Mutating a minibinder along a strand edge of GTP cyclohydrolase

An aspartate on an exposed strand was the most distinctive residue of this site, offering a binder both a backbone to pair with and a negative charge. The target was a GTP cyclohydrolase from Lactobacillaceae, and the binder a 94-residue minibinder. All structures and effects described here came from computation, with none measured experimentally.

Target sequence: MFENNRNRFATYGVIAQIPGELIDQVWSIIDNNLQGIFPLGQTLAFQLTNHNGTISYDYIQDNDVVASFDTDFPSDPGYPDLLLAYDDGENQTILLPDEANNN

Starting binder sequence: GLYLYRLSFEITIRNPGPGGLNPTSVRISVRVSFRGPDDDGPLTPEEIRKILRKAKRLLEYALKMLNRYRDSEDYERNKRRIEKMLELVEALLQ

In silico complex, binder last:
Amino acid sequence: MFENNRNRFATYGVIAQIPGELIDQVWSIIDNNLQGIFPLGQTLAFQLTNHNGTISYDYIQDNDVVASFDTDFPSDPGYPDLLLAYDDGENQTILLPDEANNN
Amino acid sequence: GLYLYRLSFEITIRNPGPGGLNPTSVRISVRVSFRGPDDDGPLTPEEIRKILRKAKRLLEYALKMLNRYRDSEDYERNKRRIEKMLELVEALLQ
Repeated sequence: MFENNRNRFATYGVIAQIPGELIDQVWSIIDNNLQGIFPLGQTLAFQLTNHNGTISYDYIQDNDVVASFDTDFPSDPGYPDLLLAYDDGENQTILLPDEANNN
Repeated sequence: GLYLYRLSFEITIRNPGPGGLNPTSVRISVRVSFRGPDDDGPLTPEEIRKILRKAKRLLEYALKMLNRYRDSEDYERNKRRIEKMLELVEALLQ
């Protein structure tokens, strides 16, 4: 799952709420820090937190934060608290949790 | 006798990546609880082994992650800390 040879998308809801740099960071974390280390299922969950004024991504597995990826990108209270990545076998999408329930 | 209540382990991998998309640090924590049931007494040996296997698996992920950052600050210290905790967990699984 999440091989970097597939089409990659972000929903309109995601691009309206966070800058493209943060979207790019999610893909970079998947490709460079998760792939080959963690078993990646169809849905990945990333919690966005304010870590001393900057964004940190908490990778969640089985309701536990298993790794946290700190960035130098400024935090903003308008950013979503959680992002999902979903791989349907052909296309990979970053989306908001409320976009996953009923499409 | 003695009751193992919790194993708790944390590391921070400080890695100033070569580009702007790399994280500035990666934090990994392993926390597993062996709480006795509130009204049921201590965990069974099978329940304890299951929790220890989860802890071992998480420590192995931590080591794989650390090995992606062999040039990181504190690499040798973090490696020794993970390996020591793995030795403890493996000894408890015997």

That aspartate was D70. In the starting model, the binder's third strand paired with the target's S68 and D70, while its helix lay across the target's I37 and F38. Each design was made from the best sequence so far, the parent sequence, and compared with it.

The first design combined P23N and M65L. The binder's loop residue P23 had rested on the target's F69, and M65, in the helix, on the target's N33, I37, F38 and F69. One would expect this variant to bind more weakly than the parent sequence. It had no reliable pose, so neither mutation could be singled out.

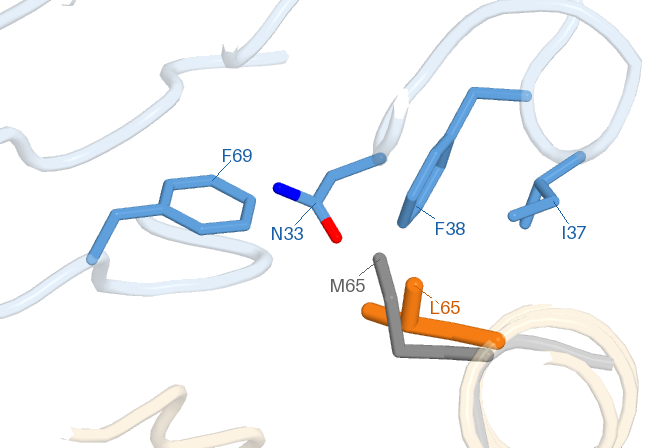
M65L beside the target's N33, I37, F38 and F69, with the old side chain gray, the new one orange and target residues blue. These views use one predicted model apiece and draw its polar contacts as dashes; the text counts only contacts that most of the models share.

Next came V26Y with R68F. On the binder's strand, V26 had touched the target's F69; on its helix, R68 had hydrogen-bonded to the backbone of the target's N32 and Q35 and leaned on I37. With both mutations, the complex was predicted to be far less stable. No dependable pose emerged. Either ring might have been hard to accommodate, and phenylalanine could not donate the arginine's hydrogen bonds.

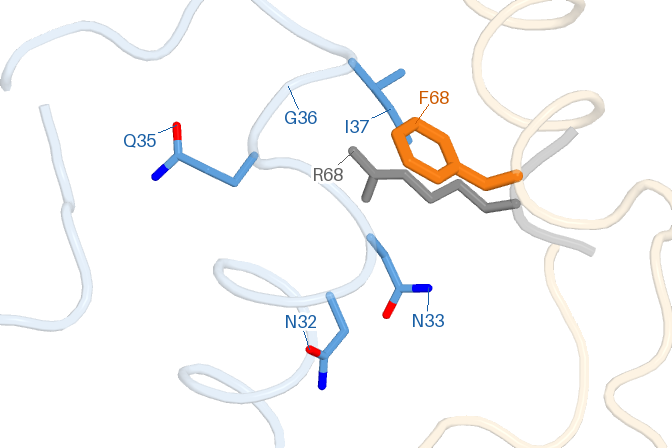
R68F near the target's N32, N33, Q35, G36 and I37.

Another design paired R68W, at the same arginine, with T24Y. The binder's T24 had hydrogen-bonded to the backbone of the target's D70 and packed against T71. The modelled hold on the target was looser. Again the placement was uncertain, leaving the bulk of either ring as a possible cause.

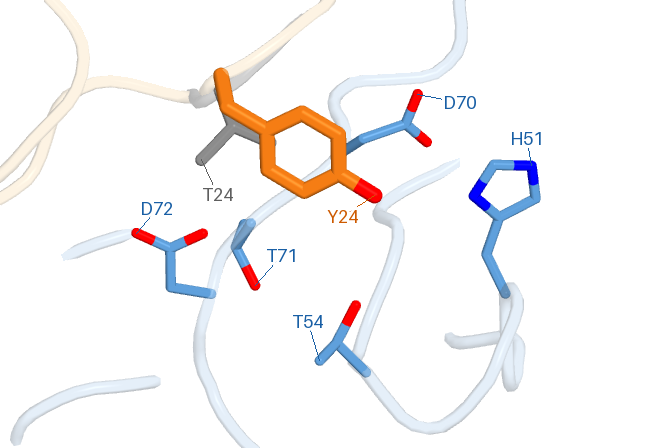
T24Y with the target's H51, T54, D70, T71 and D72.

T24L then changed that threonine alongside G17D, at a binder loop position with no steady target contact. The pair likely made a tighter binder, and this became the parent sequence. L24 kept the backbone pairing with the target's D70 and packed on D70, T71 and D72, although the binder's R27 lost a hydrogen bond to the target's S56. The leucine's broader packing was a plausible explanation, but D17, still without contacts, was never tested separately.

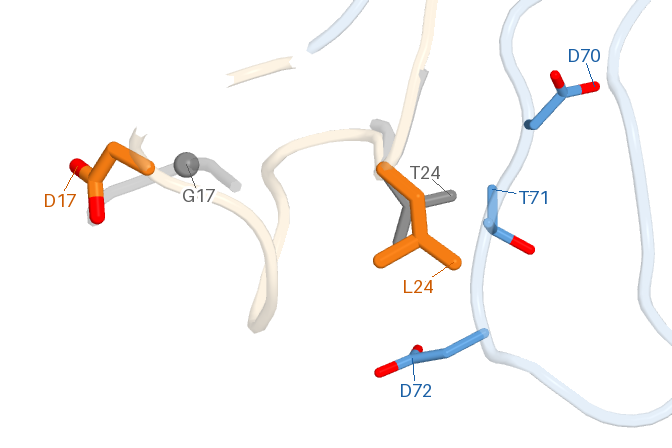
T24L and G17D, with the target's D70, T71 and D72.

R27Y replaced a binder strand residue that had paired with the backbone of the target's S68, packed on H51, S68 and D70, and formed a salt bridge with D70. One would expect the variant to bind far more weakly. It could not be placed with confidence. Tyrosine had no positive charge to offer the aspartate, and its rigid ring may also have fitted poorly.

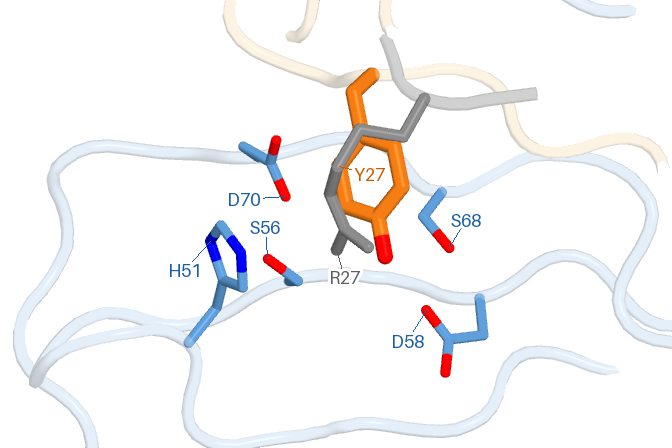
R27Y laid onto the earlier design's pose, with the target's H51, S56, D58, S68 and D70.

L58S and R68G shortened two side chains on the binder's helix, the leucine that touched the target's V66 and the arginine that reached N32, Q35 and I37. The complex was computed to be about as stable as before, and the parent sequence was kept. Neither new residue held a steady contact, and the binder's M65 lost the target's N33. Apparently the arginine's bonds were dispensable, so the earlier aromatic designs more likely suffered from bulk or from their accompanying mutations.

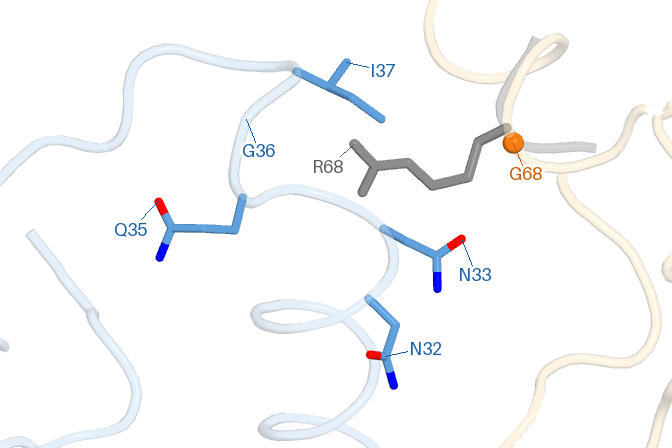
R68G near the target's N32, N33, Q35, G36 and I37.

R27Y was then combined with Y69H, changing both the salt-bridging arginine and a binder loop tyrosine that had hydrogen-bonded to the target's N33. The predicted hold was far looser, with no trustworthy pose. Since R27Y alone had done as much, little could be learned about the histidine.

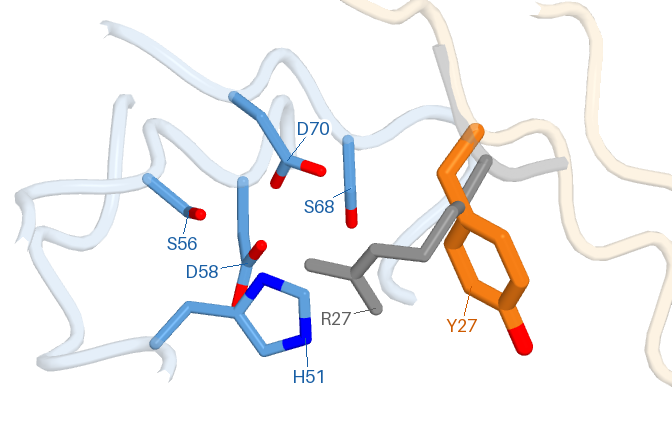
R27Y among the target's H51, S56, D58, S68 and D70.

Further along the binder's strand, S29I replaced a serine that only grazed the target's V65 and V66. It likely made the binder neither tighter nor looser, and was not retained. I29 gained a backbone hydrogen bond with the target's V66, but the binder's R27 stopped packing on D70 and its M65 on F38. The gain and losses may have cancelled.

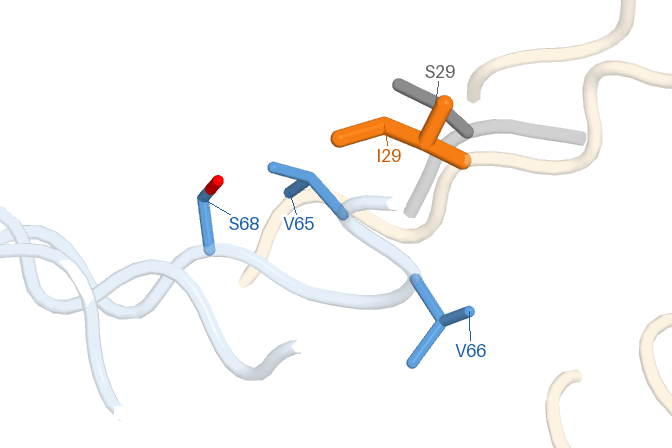
S29I beside the target's V65, V66 and S68.

P23N was tried alone, removing the proline that lay on the target's F69. One would expect weaker binding than with the parent sequence. N23 merely brushed the target's D70 and D72, the binder's L24 lost its pairing and packing with D70, and its L21 lost a backbone hydrogen bond to the target's S28. Proline's rigid ring probably both covered the phenylalanine and steered the loop into the strand.

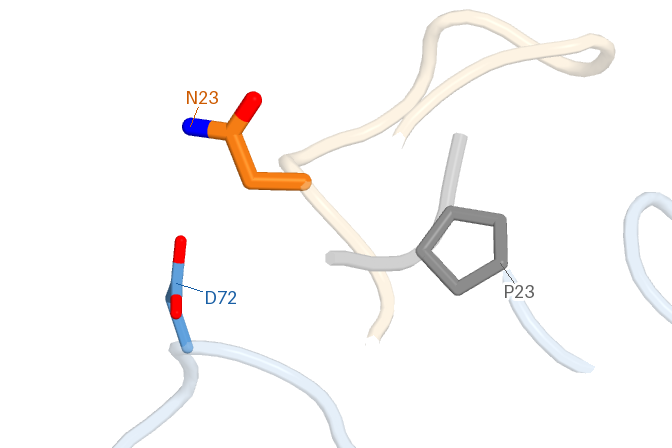
P23N near the target's D72, with the old binder laid onto the new pose.

L24Y exchanged the leucine that paired with the target's D70 and packed on D70, T71 and D72. The resulting complex was predicted to be less stable. Y24 packed on the target's S28, I29, F69 and T71 and hydrogen-bonded to N33 and the backbone of S28 and I29. However, it no longer paired with D70, and the binder's M65 left the target's F38. Reaching for the target's helix seemed to cost the strand its alignment.

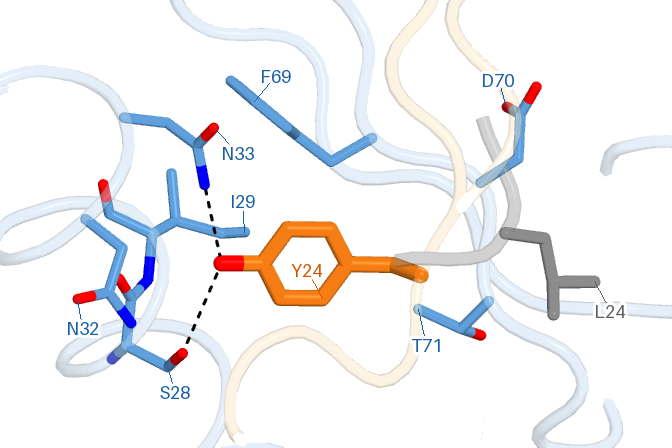
L24Y with the target's S28, I29, N32, N33, F69, D70 and T71.

I28M altered a binder strand residue that had only marginal contact with the target's V66. The computed hold was tighter, and the mutation was carried forward. M28 settled against the target's A67, presumably because the longer, unbranched side chain could reach a nonpolar surface that isoleucine missed.

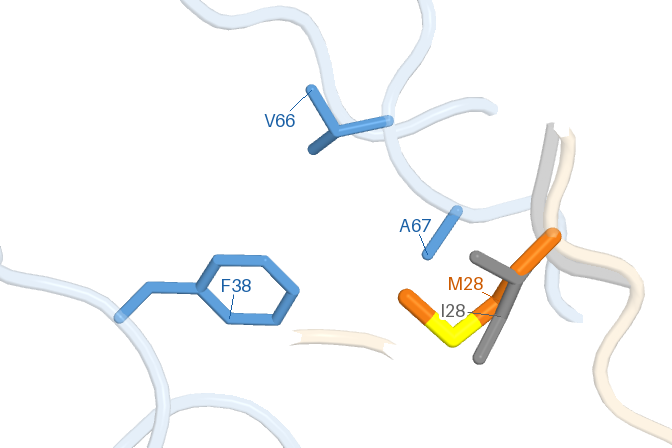
I28M beside the target's F38, V66 and A67.

S29I was revisited in this background, where the serine had no steady target contact. It likely made a tighter binder, and joined the parent sequence. I29 both paired with the target's V66 and packed against it, while the binder's M28 picked up the target's F38 as M65 let it go. Isoleucine's preference for strands probably helped extend the pairing, and the differing outcomes suggested that its benefit depended on the neighbouring methionine.

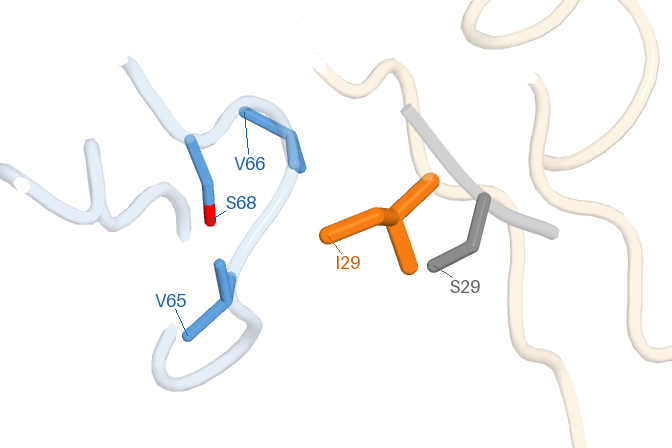
S29I with the target's V65, V66 and S68.

Y5L and L21P changed two binder loop positions. Y5 had no lasting target contact, whereas L21 lay on the target's helix at D24, Q25 and S28. One would expect this variant to bind about as tightly, and the parent sequence stayed. L5 made no steady contact and P21 scarcely reached the target's S28, suggesting that the leucine's packing on this polar surface contributed little.

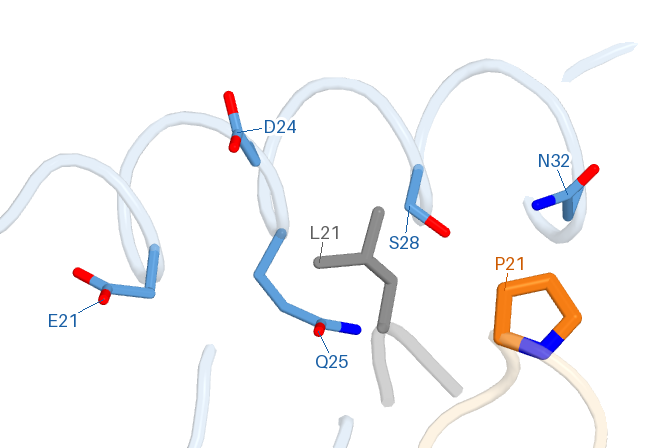
L21P near the target's E21, D24, Q25, S28 and N32.

S25A and Y69F each removed a binder hydroxyl. S25 had hydrogen-bonded to both backbone and side chain of the target's D70, and Y69 to the target's N33. The modelled complex was less stable. A25 kept only the backbone pairing, and F69 of the binder hardly met N33. New hydrogen bonds from the binder's L21 and R27 to the target's S28 and S68, respectively, did not compensate. One or both hydroxyls probably mattered.

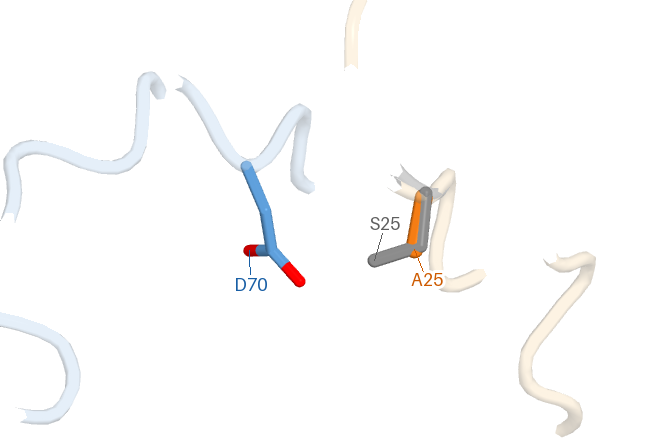
S25A opposite the target's D70.

F34A and Y61A removed two binder rings. F34, in a loop, had no steady target contact, while Y61, in the helix, had covered the target's I37, F38 and P39. The predicted hold was tighter, and both mutations entered the parent sequence. A61 touched only F38, and A34 still had no steady partner. The contacts did not explain the gain, and the two mutations were never separated.

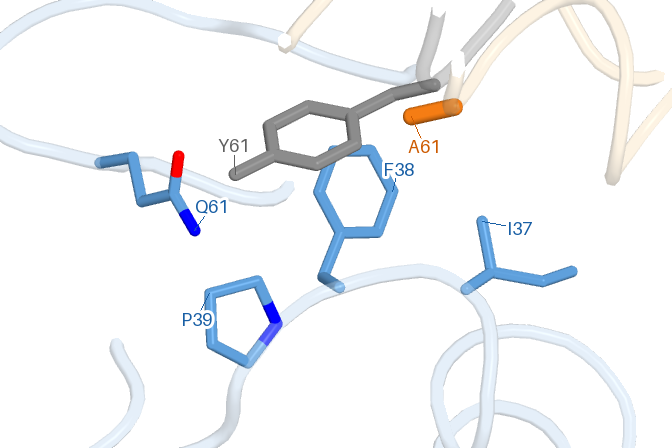
Y61A beside the target's I37, F38, P39 and Q61.

I29W enlarged the binder residue that paired with and packed on the target's V66. It likely made a looser binder. W29 kept the pairing, spread over the target's V65, V66 and A67, and hydrogen-bonded to S68. These added contacts gave no explanation, though tryptophan may have suited the strand less well than a compact, branched side chain.

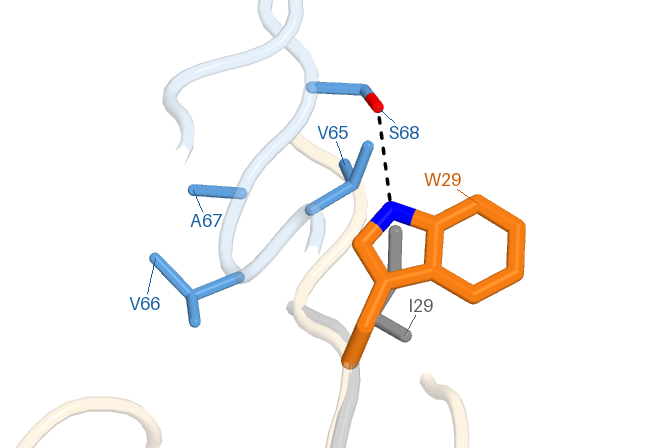
I29W against the target's V65, V66, A67 and S68.

V26A trimmed the binder's valine against the target's F69. One would expect weaker binding, so the parent sequence stood. A26 still touched F69, but the binder's L21 lost the target's Q25. Alanine probably covered the ring less fully and supported the strand less well.

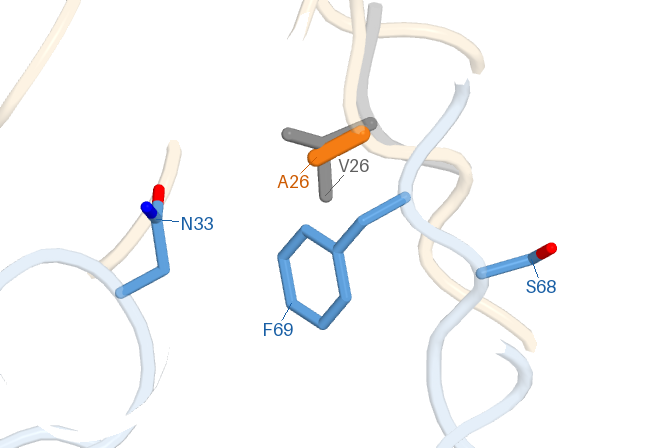
V26A near the target's N33, S68 and F69.

The best design overall carried G17D, T24L, I28M, S29I, F34A and Y61A. It had a confidently modelled interface and was predicted to bind far better than the starting binder.

Final binder sequence: GLYLYRLSFEITIRNPDPGGLNPLSVRMIVRVSARGPDDDGPLTPEEIRKILRKAKRLLEAALKMLNRYRDSEDYERNKRRIEKMLELVEALLQ

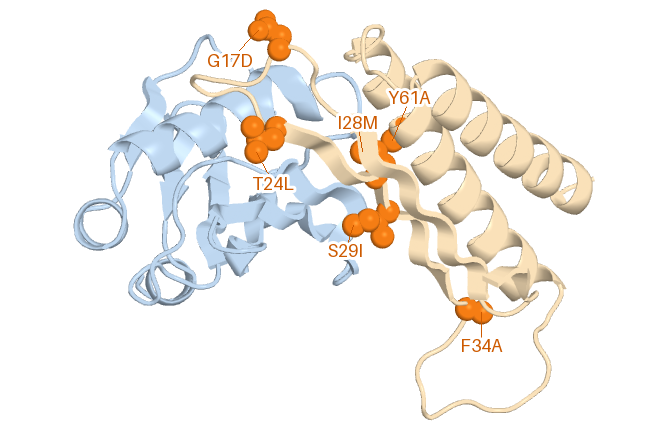
The whole final complex, with the target pale blue, the binder pale orange and side chains that differ from the start as orange spheres.

Above all, the predictions favored a binder strand paired with the target's V66, S68 and D70. Around D70 they favored arginine at binder position 27 for the salt bridge, leucine at 24, and probably serine at 25. The target's F69 was best served by proline at 23 and valine at 26, its F38 and A67 by methionine at 28, and its V66 by isoleucine at 29 alongside that methionine. On the binder's helix, small residues were tolerated at 58, 61 and 68, while M65 and the nearby Y69 hydroxyl seemed worth keeping, though neither was tested alone. The predictions argued against large aromatic side chains on the pairing strand, even when they added contacts, and against losing the proline that led into it or the positive charge facing D70.